# Substitutions in a minibinder against a Shewanella DUF6265 family protein

The target was a DUF6265 family protein from Shewanella, possibly a single domain of it.

Target sequence: MKSLLLLFILLTPFSTLAKQCNSLNQLTGLMGKWQSVQAHSTLQEQWHQVSDNTFEGSNETYNDQWQHNESLRLVNMSGGIYYLAKVRQNPLPVAFKLTHCKDALAVFENHDHDFPNKIEYDFIDSQHIRVTVSGQDNQGFELKFTRVNEPHNKDE

Starting binder sequence: MRRRLRRILRHMSRFRRRIVLRLLRVARRQRREGRSEESDREIRELAEELLDRRGILAVIYVMRIVEDEMDEEAAE

Modelled complex:
């Protein structure tokens, strides 16, 4: 127990440092379904891995009168890791480059986009993510996501 | 807070600023006169225009700005 525990502890920090900001493996905390309830709407964000270099996701936002879905991707490609958001009238997705991934914080930036130009994912724990969305004036908003666990009432 | 709103709008693109100001005008009319199918449609159309050009995160931010300003006006 004691010698195996010490060896296990020593290996864990080394693995974390070796994978920082150069692999989607550092972002696997995103996997699954997430919900953020706002005053007038609910957001659901979902992510799944489709390859070593790609996560696919979506953001569904709704209330009692309205619903919208946006497709998302995280891609590892030459030049870095990118968060891609499909905006309906844009001919190409809006891309945010991963500029920081340390201490359970991932920061995606696009200095050419009007709003947002920065999206921060703070992986609080396995059940909670805080997303901060900001623009040119360093103004924006925060979304507090809680993991949606598989419901036990699947019989419907 | 009108001063805070003016500062926020100054750092906003012309397109987003126009949407915020138009949404505020409709929201103030709804407060004075009540909701109507016309005023609900105006809000929906402004939100969809913003959504189509900037995506959902921009809509969430703009709607929060409008809501915060309307709450401040009601508290005064």
């Amino acid at each position: 127990m004691k010698s195996l525990l010490l060896l296990f502890i020593l290996l864990t920090p080394f693995s974390t440092l070796a994978k920082q900001c150069n692999s989607l493996n550092q972002l696997t905390g995103l996997m699954g379904k997430w919900q953020s309830v706002q005053a007038h709407s609910t957001l659901q964000e979902q992510w799944h891995q489709v390859s070593d270099n790609t996560f696919e996701g979506s953001n569904e936002t709704y209330n009692d009168q309205w619903q919208h879905n946006e497709s998302l991707r995280l891609v590892n490609m030459s030049g870095g890791i990118y968060y891609l958001a499909k905006v309906r009238q844009n001919p190409l997705p809006v891309a945010f480059k991963l500029t920081h991934c340390k201490d359970a914080l991932a920061v995606f930036e696009n200095h050419d986009h009007d709003f947002p130009n920065k999206i921060e994912y703070d992986f609080i724990d396995s059940q909670h993510i805080r997303v901060t969305v900001s623009g040119q004036d360093n103004q924006g908003f925060e979304l507090k996501f809680t993991r949606v666990n598989e419901p036990h009432n699947k019989d419907e | 807070m009108r001063r805070r709103l003016r500062r926020i709008l100054r750092h906003m693109s012309r397109f987003r600023r126009r949407i915020v100001l138009r949404l505020l005008r409709v929201a103030r009319r709804q407060r004075r006169e009540g909701r109507s199918e016309e005023s609900d449609r105006e809000i929906r159309e402004l939100a969809e225009e913003l959504l189509d050009r900037r995506g959902i995160l921009a809509v969430i931010y703009v709607m929060r700005i409008v809501e915060d300003e309307m709450d401040e006006e009601a508290a005064e």

All structures and changes in binding described here were computed by a predictive model, and none was measured experimentally.

1. The first design put glycine in place of binder Asp52, which had formed a salt bridge with target Arg88, and phenylalanine in place of binder Tyr61, which had lain against target Phe115 and Gln139 to Phe141. The pair was expected to help, and this became the working design. Phe61 kept the same partners, suggesting that the ring mattered more than the hydroxyl. Gly52 only grazed the target, but neighboring Leu51 gained contact with target Val87, perhaps because glycine let the end of helix 3 settle differently.

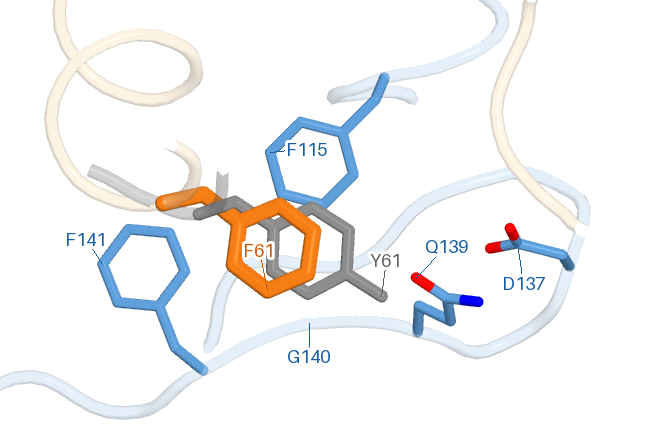
Phenylalanine in place of Tyr61 near target Phe115 and Phe141, with the old side chain gray, the new one orange and target residues blue. Each close-up shows one of several predicted models, with close polar atoms joined by dashes; a bond that most other predictions lack is treated as absent in the text.

2. Phenylalanine was introduced in place of Met12, a loop residue at the fringe of target Asp137 and Gln139, with asparagine in place of Phe61, the ring against target Phe115 and Phe141. By the model, this design was far less likely to bind. The binder adopted a different pose, with Phe12 on target Gln89 and Asn61 on Val87. A small polar amide probably could not replace the ring between the target's aromatic residues.

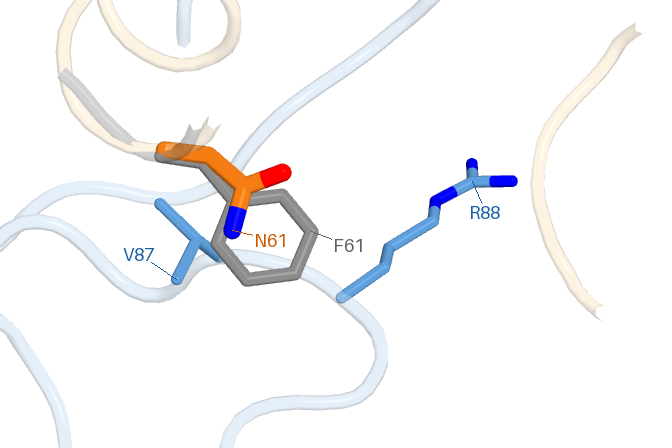
Asparagine in place of Phe61 near target Val87 and Arg88, with the earlier binder superimposed on the new pose.

3. This design had threonine in place of Ile43, which had brushed target Gln65 and Trp66, and lysine in place of Arg53, which had no stable partner. The substitutions were predicted to be neutral and were not kept. Thr43 made no lasting contact and Lys53 only skimmed target His113, consistent with peripheral positions.

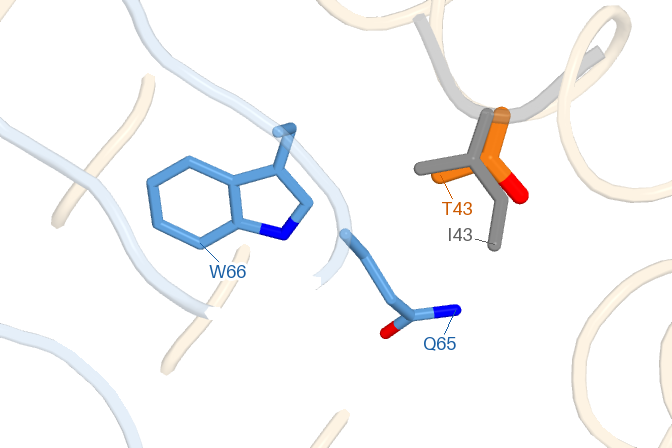
Threonine in place of Ile43, with target Gln65 and Trp66.

4. Methionine was put in place of Arg16, the salt-bridge partner of target Asp114, and tyrosine in place of Phe61, beside target Phe115. Tryptophan went in place of Leu57, which had occupied a hydrophobic pocket formed by target Pro116, Ile119, Val133 and Phe141. The result was inferior to the working design by the score. Trp57 reached further, to target Val131 and Leu143, and hydrogen-bonded to Tyr83, while Tyr61 kept the ring contacts. Met16 could not pair with the aspartate, a loss that may have outweighed the fuller pocket.

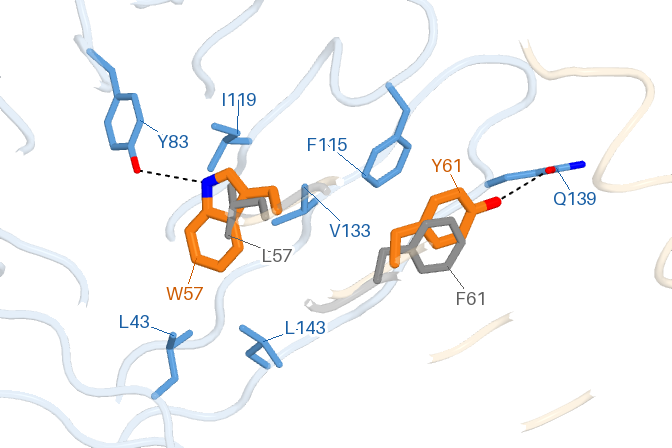
Tryptophan in place of Leu57 and tyrosine in place of Phe61, with target Tyr83, Phe115, Ile119 and Val133.

5. Tyrosine went in place of both Leu51, which had rested on target His68 and Val87, and Arg54, another partner of target Asp114. Leucine went in place of Ile60, which had contacted target Leu43, Thr61 and Phe141. The combination was expected to hurt. Tyr51 hydrogen-bonded to the backbone of target Asn69, and Leu60 kept its neighbors. However, Tyr54 lost the salt bridge and binder Ser13 lost its hydrogen bond to Asp114, so poorer recognition of that acid was a plausible cause.

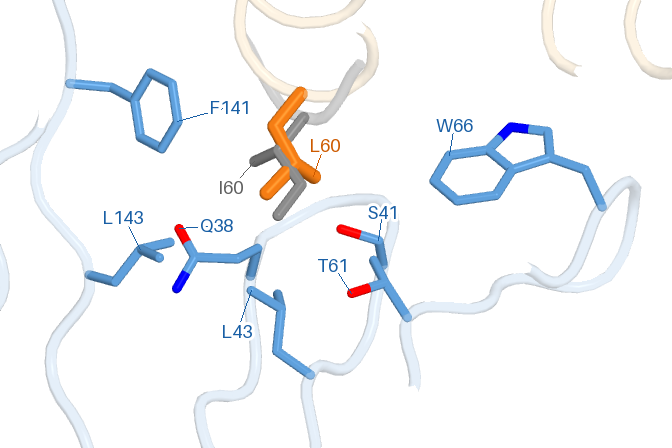
Leucine in place of Ile60, with target Leu43, Thr61 and Phe141.

6. The next design carried proline in place of Arg35, a loop residue paired with target Asp64 and touching Gln65, and tyrosine in place of Leu57 in the hydrophobic pocket. The model predicted a deleterious effect. Pro35 made no stable contact, while Tyr57 hydrogen-bonded to target Glu45 and Asn59 and retained most of the pocket contacts. The cost could have come from the altered loop or from burying a hydroxyl.

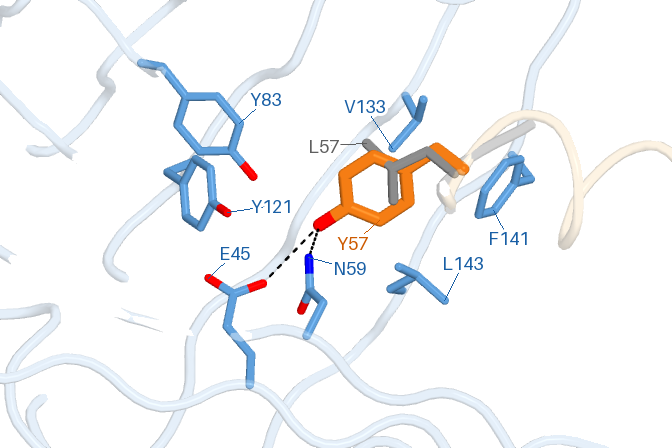
Tyrosine in place of Leu57, with target Glu45, Asn59, Val133 and Phe141.

7. Valine was placed at Ile8, whose backbone had hydrogen-bonded to target Gln139, and phenylalanine at Arg44, which had grazed target Gln65, Trp66 and His68. Histidine went in place of Phe61, against target Phe115 and Phe141. This design was less likely to bind, by the model. Neither Val8 nor Phe44 held a contact, and His61 kept the aromatic partners but lost target Gln139. Its smaller, more polar ring may have suited this surface less well.

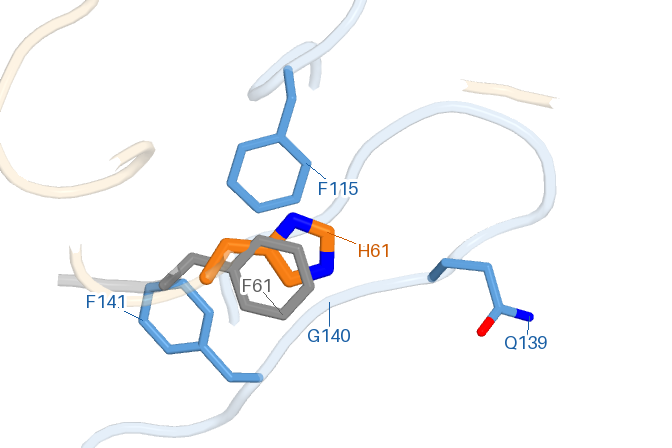
Histidine in place of Phe61, with target Phe115, Gln139, Gly140 and Phe141.

8. Valine in place of Ile8, beside target Gln139, was combined with methionine in place of the pocket residue Leu57. By the score the design was on a par with the working design, which was retained. Val8 preserved the backbone hydrogen bond, and Met57 contacted target Val133, Phe141 and Leu143. The pocket apparently accepted another sizable nonpolar side chain.

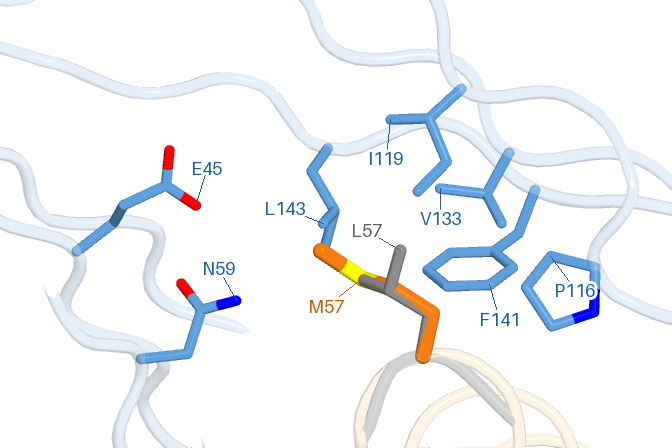
Methionine in place of Leu57, with target Ile119, Val133, Phe141 and Leu143.

9. This design put leucine in place of Arg7, at the edge of target Gln139, tyrosine in place of Arg35, the partner of target Asp64, and leucine in place of Ile60, on target Leu43, Thr61 and Phe141. Together they were predicted to be strongly deleterious. Leu7 remained marginal, Tyr35 had no stable partner, and Leu60 lost target Thr61. Binder Ile56 also lost target Asn59 and Glu60, suggesting that the start of helix 4 sat less snugly on the target's strands.

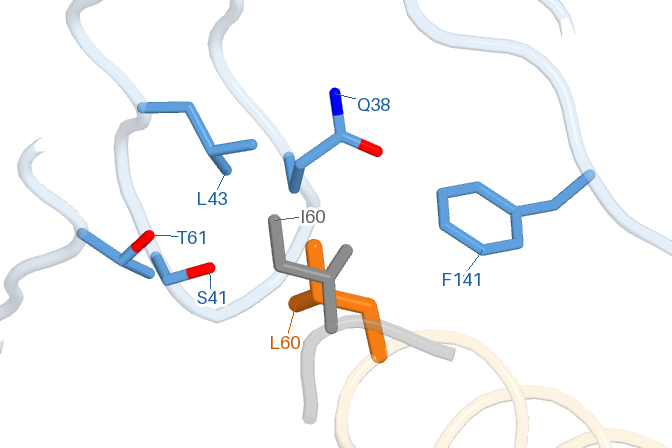
Leucine in place of Ile60, with target Leu43, Thr61 and Phe141.

10. Tryptophan in place of the pocket residue Leu57 was accompanied by tyrosine in place of Ala58, which had skimmed target Phe115, and valine in place of Glu67, which had lain on target His40. The set was expected to hurt. Trp57 again hydrogen-bonded to target Tyr83, and Val67 stayed on His40. Tyr58 leaned on Phe115, but binder Arg16 lost that contact and Ser13 lost target Asp114. The bulky ring may have crowded them away from this target loop.

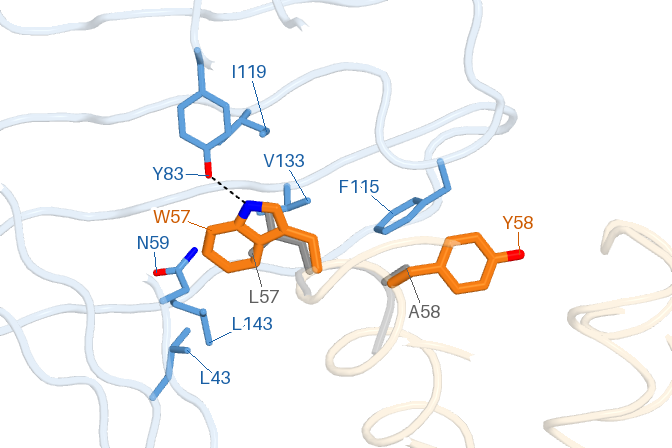
Tryptophan in place of Leu57 and tyrosine in place of Ala58, with target Tyr83, Phe115 and Ile119.

11. Isoleucine went in place of Arg35, which had engaged target Asp64 and Gln65, and lysine in place of Glu48, which had lightly touched target His68 and Gln89. The model rated binding as much less likely. Neither new residue held a contact, and binder Leu51 and Ile56 lost some packing. The missing salt bridge may have contributed, as may the charge reversal on a helix that ran past target Arg88.

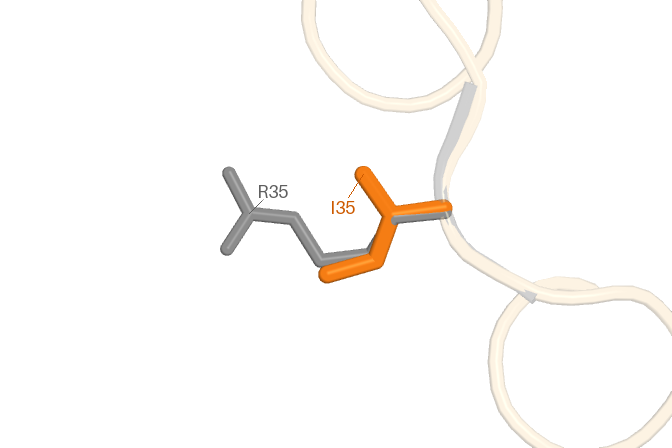
Isoleucine in place of Arg35, with the earlier binder superimposed on the new pose and no target residue near enough to be drawn.

12. Three adjacent positions were changed: alanine in place of Arg54, the partner of target Asp114; arginine in place of Gly55, close to target Glu70; and leucine in place of Ile56, which had covered target Asn59 to Thr61 and hydrogen-bonded through its backbone to Glu70. The design was inferior by the score. Arg55 gained a salt bridge with Glu70 and a hydrogen bond to target Tyr83, and Leu56 kept the backbone bond. These gains perhaps failed to offset losing the Asp114 pairing and a flexible loop glycine.

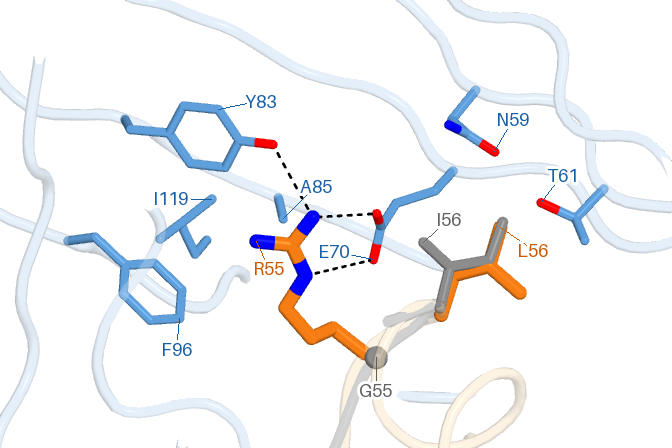
Arginine in place of Gly55 and leucine in place of Ile56, with target Asn59, Thr61, Glu70 and Tyr83.

13. Threonine in place of Ile8, beside target Gln139, was tested with histidine in place of Arg35 and lysine in place of Arg54, the respective partners of target Asp64 and Asp114. The net effect was predicted to be neutral, and the working design stood. Lys54 preserved its salt bridge, suggesting that a positive charge sufficed there. Thr8 and His35 only grazed the target, so the Asp64 salt bridge appeared dispensable.

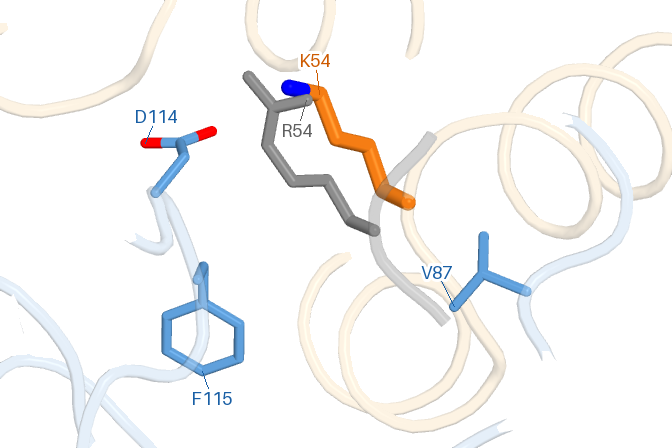
Lysine in place of Arg54, with target Val87, Asp114 and Phe115.

14. Tryptophan in place of Leu57, in the pocket, and tyrosine in place of Phe61, beside target Phe115, were combined with lysine in place of Arg64. That arginine had lain on target Phe141 and hydrogen-bonded to Gln38 and the Glu142 backbone. The combination was predicted to be beneficial and became the working design. Trp57 contacted target Ile119, Val131, Val133, Phe141 and Phe145 and hydrogen-bonded to Tyr83. Tyr61 stayed against Phe115 and Phe141, whereas Lys64 had no stable partner. The indole probably filled the pocket better while satisfying its own polar group. Design 4 had the same two rings but lacked Arg16 and kept Arg64, so either difference could explain the opposite outcomes.

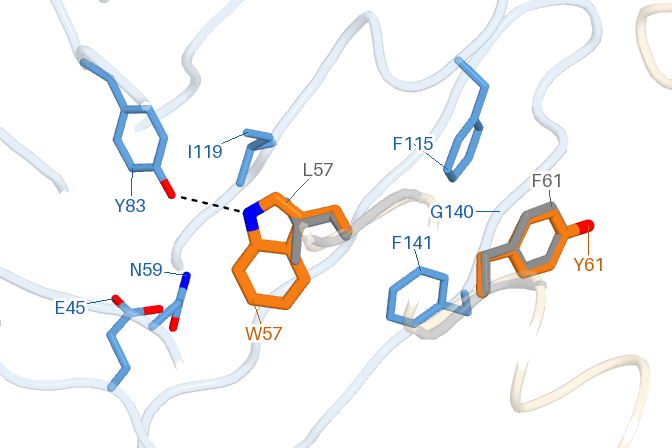
Tryptophan in place of Leu57 and tyrosine in place of Phe61, with target Tyr83, Phe115, Ile119 and Phe141.

15. Serine was put in place of Ala47, which had rested on target His68, and lysine in place of Arg53, at the margin of target His113. The pair was expected neither to help nor to hurt, and was not adopted. Ser47 added a hydrogen bond to His68, and Lys53 had no lasting contact. The new bond may have done little more than replace one to water.

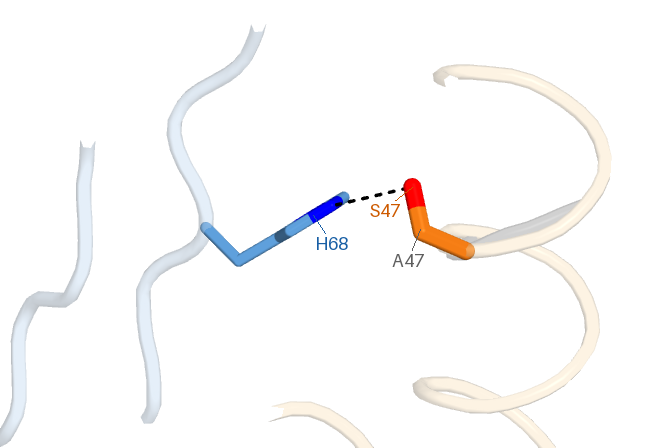
Serine in place of Ala47, with target His68.

16. This design had alanine in place of Leu51, valine in place of Ile60 and aspartate in place of Glu67. The old residues had touched, respectively, target Val87, the patch of Leu43, Thr61 and Phe141, and His40. It was about as likely to bind as the working design, by the model, and was not carried forward. Ala51 contacted target His68, while Val60 and Asp67 kept their partners. Shorter side chains seemed adequate, with β-branching preserved at position 60 and charge at 67.

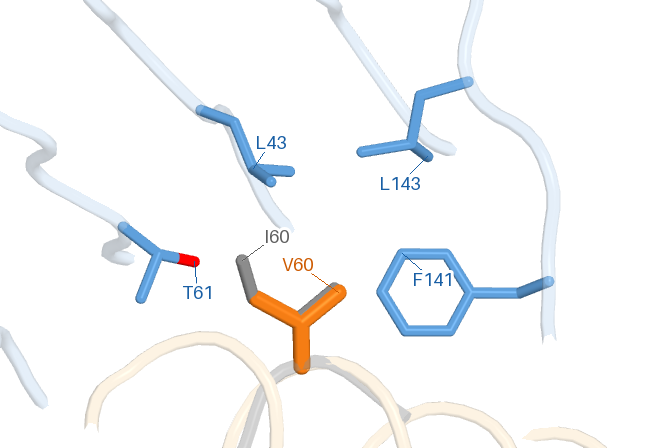
Valine in place of Ile60, with target Leu43, Thr61 and Phe141.

17. Glutamate went in place of both Arg16, which had engaged target Asp114 and Phe115, and Leu51, on target Val87. Tyrosine went in place of Arg44, which had brushed target Trp66 and His68. These substitutions were expected to hurt considerably. Tyr44 settled against those two rings, and Glu51 paired with target Arg88 but also approached Glu70. Glu16 lost the salt bridge and nearly all contact with Phe115. Placing acids near the target's own acidic residues was the likely problem.

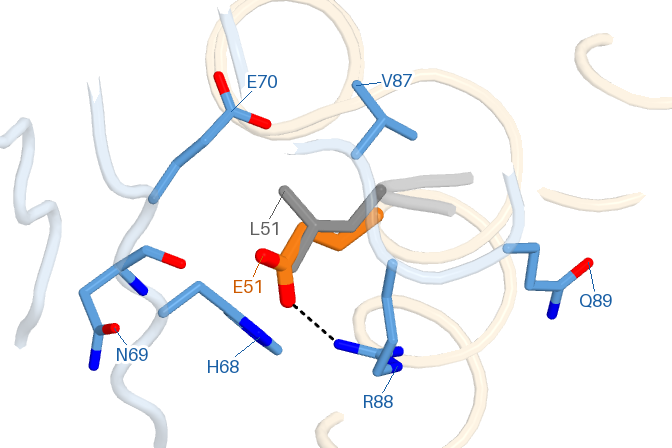
Glutamate in place of Leu51, with target Glu70, Val87 and Arg88.

18. Methionine was introduced in place of Leu51, on target Val87, arginine in place of Ala58, on target Phe115, and asparagine in place of Asp71, which had hydrogen-bonded to target His40. By the score the result was markedly inferior. Met51 contacted target His68, and Arg58 gained a salt bridge with Asp114 and a hydrogen bond to the Phe115 backbone. Asn71 lost His40, and binder Gln30, Ala47 and Gly52 also lost contacts. Accommodating a long side chain at position 58 may have shifted the binder, though the contacts did not clearly explain so large a drop.

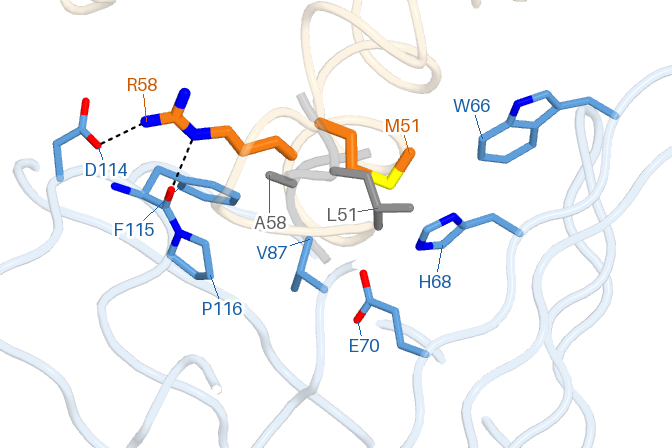
Methionine in place of Leu51 and arginine in place of Ala58, with target His68, Val87, Asp114 and Phe115.

19. Leucine was put in place of both Asp40, which had hydrogen-bonded to target Gln65, and Glu67, on target His40, with valine in place of Trp57 in the pocket. The model predicted a severely deleterious effect. The binder took another pose, with Val57 on target Glu70, Leu72 and Ala85, Leu67 on His113 and Leu40 just reaching Asp137. Valine was probably too short to anchor helix 4, although the lost acids may have contributed.

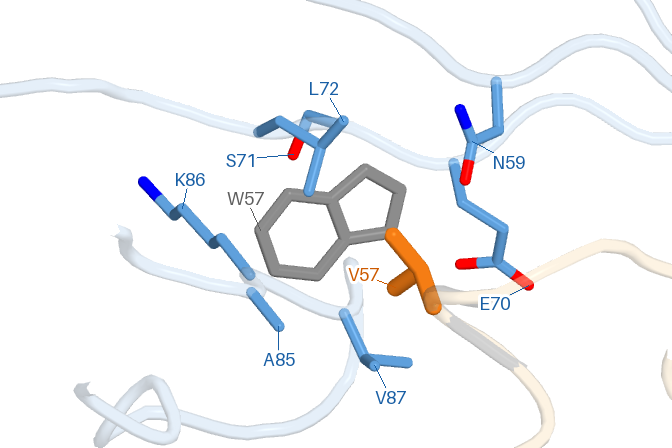
Valine in place of Trp57 near target Glu70, Leu72 and Ala85, with the earlier binder superimposed on the new pose.

Design 14 was the best overall, with a confidently predicted interface. It differed from the start by Gly52, Trp57 and Lys64, position 61 having returned to tyrosine.

Final binder sequence: MRRRLRRILRHMSRFRRRIVLRLLRVARRQRREGRSEESDREIRELAEELLGRRGIWAVIYVMKIVEDEMDEEAAE

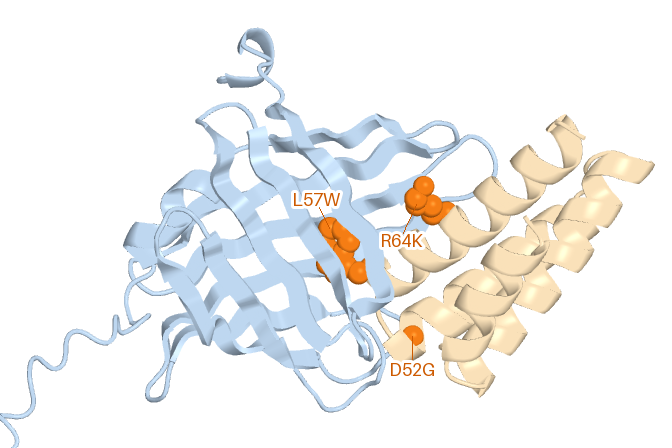
The final complex, with the target pale blue, the binder pale orange and side chains that differ from the start shown as orange spheres.

The predictions favored an interface centered on binder helix 4. Position 57 called for a large hydrophobic side chain in the pocket around target Ile119, Val133 and Phe141. The best design used tryptophan, hydrogen-bonded to target Tyr83, though its benefit depended on the accompanying substitutions. Position 61 suited tyrosine or phenylalanine against target Phe115 and Phe141, position 60 suited isoleucine or valine on target Leu43, and Ile56 covered the strand at target Asn59 to Thr61. Around this core, the model favored positive charges at binder positions 16 and 54 for target Asp114, and acids at 67 and 71 beside target His40.

The predictions argued against valine at 57, small polar residues at 61, bulk at 58, proline or large hydrophobic residues at 35, and new acids near target Asp114 or Glu70. Additional hydrogen bonds or salt bridges did not by themselves improve predicted binding. Because every design combined substitutions, these preferences for individual positions remain inferences.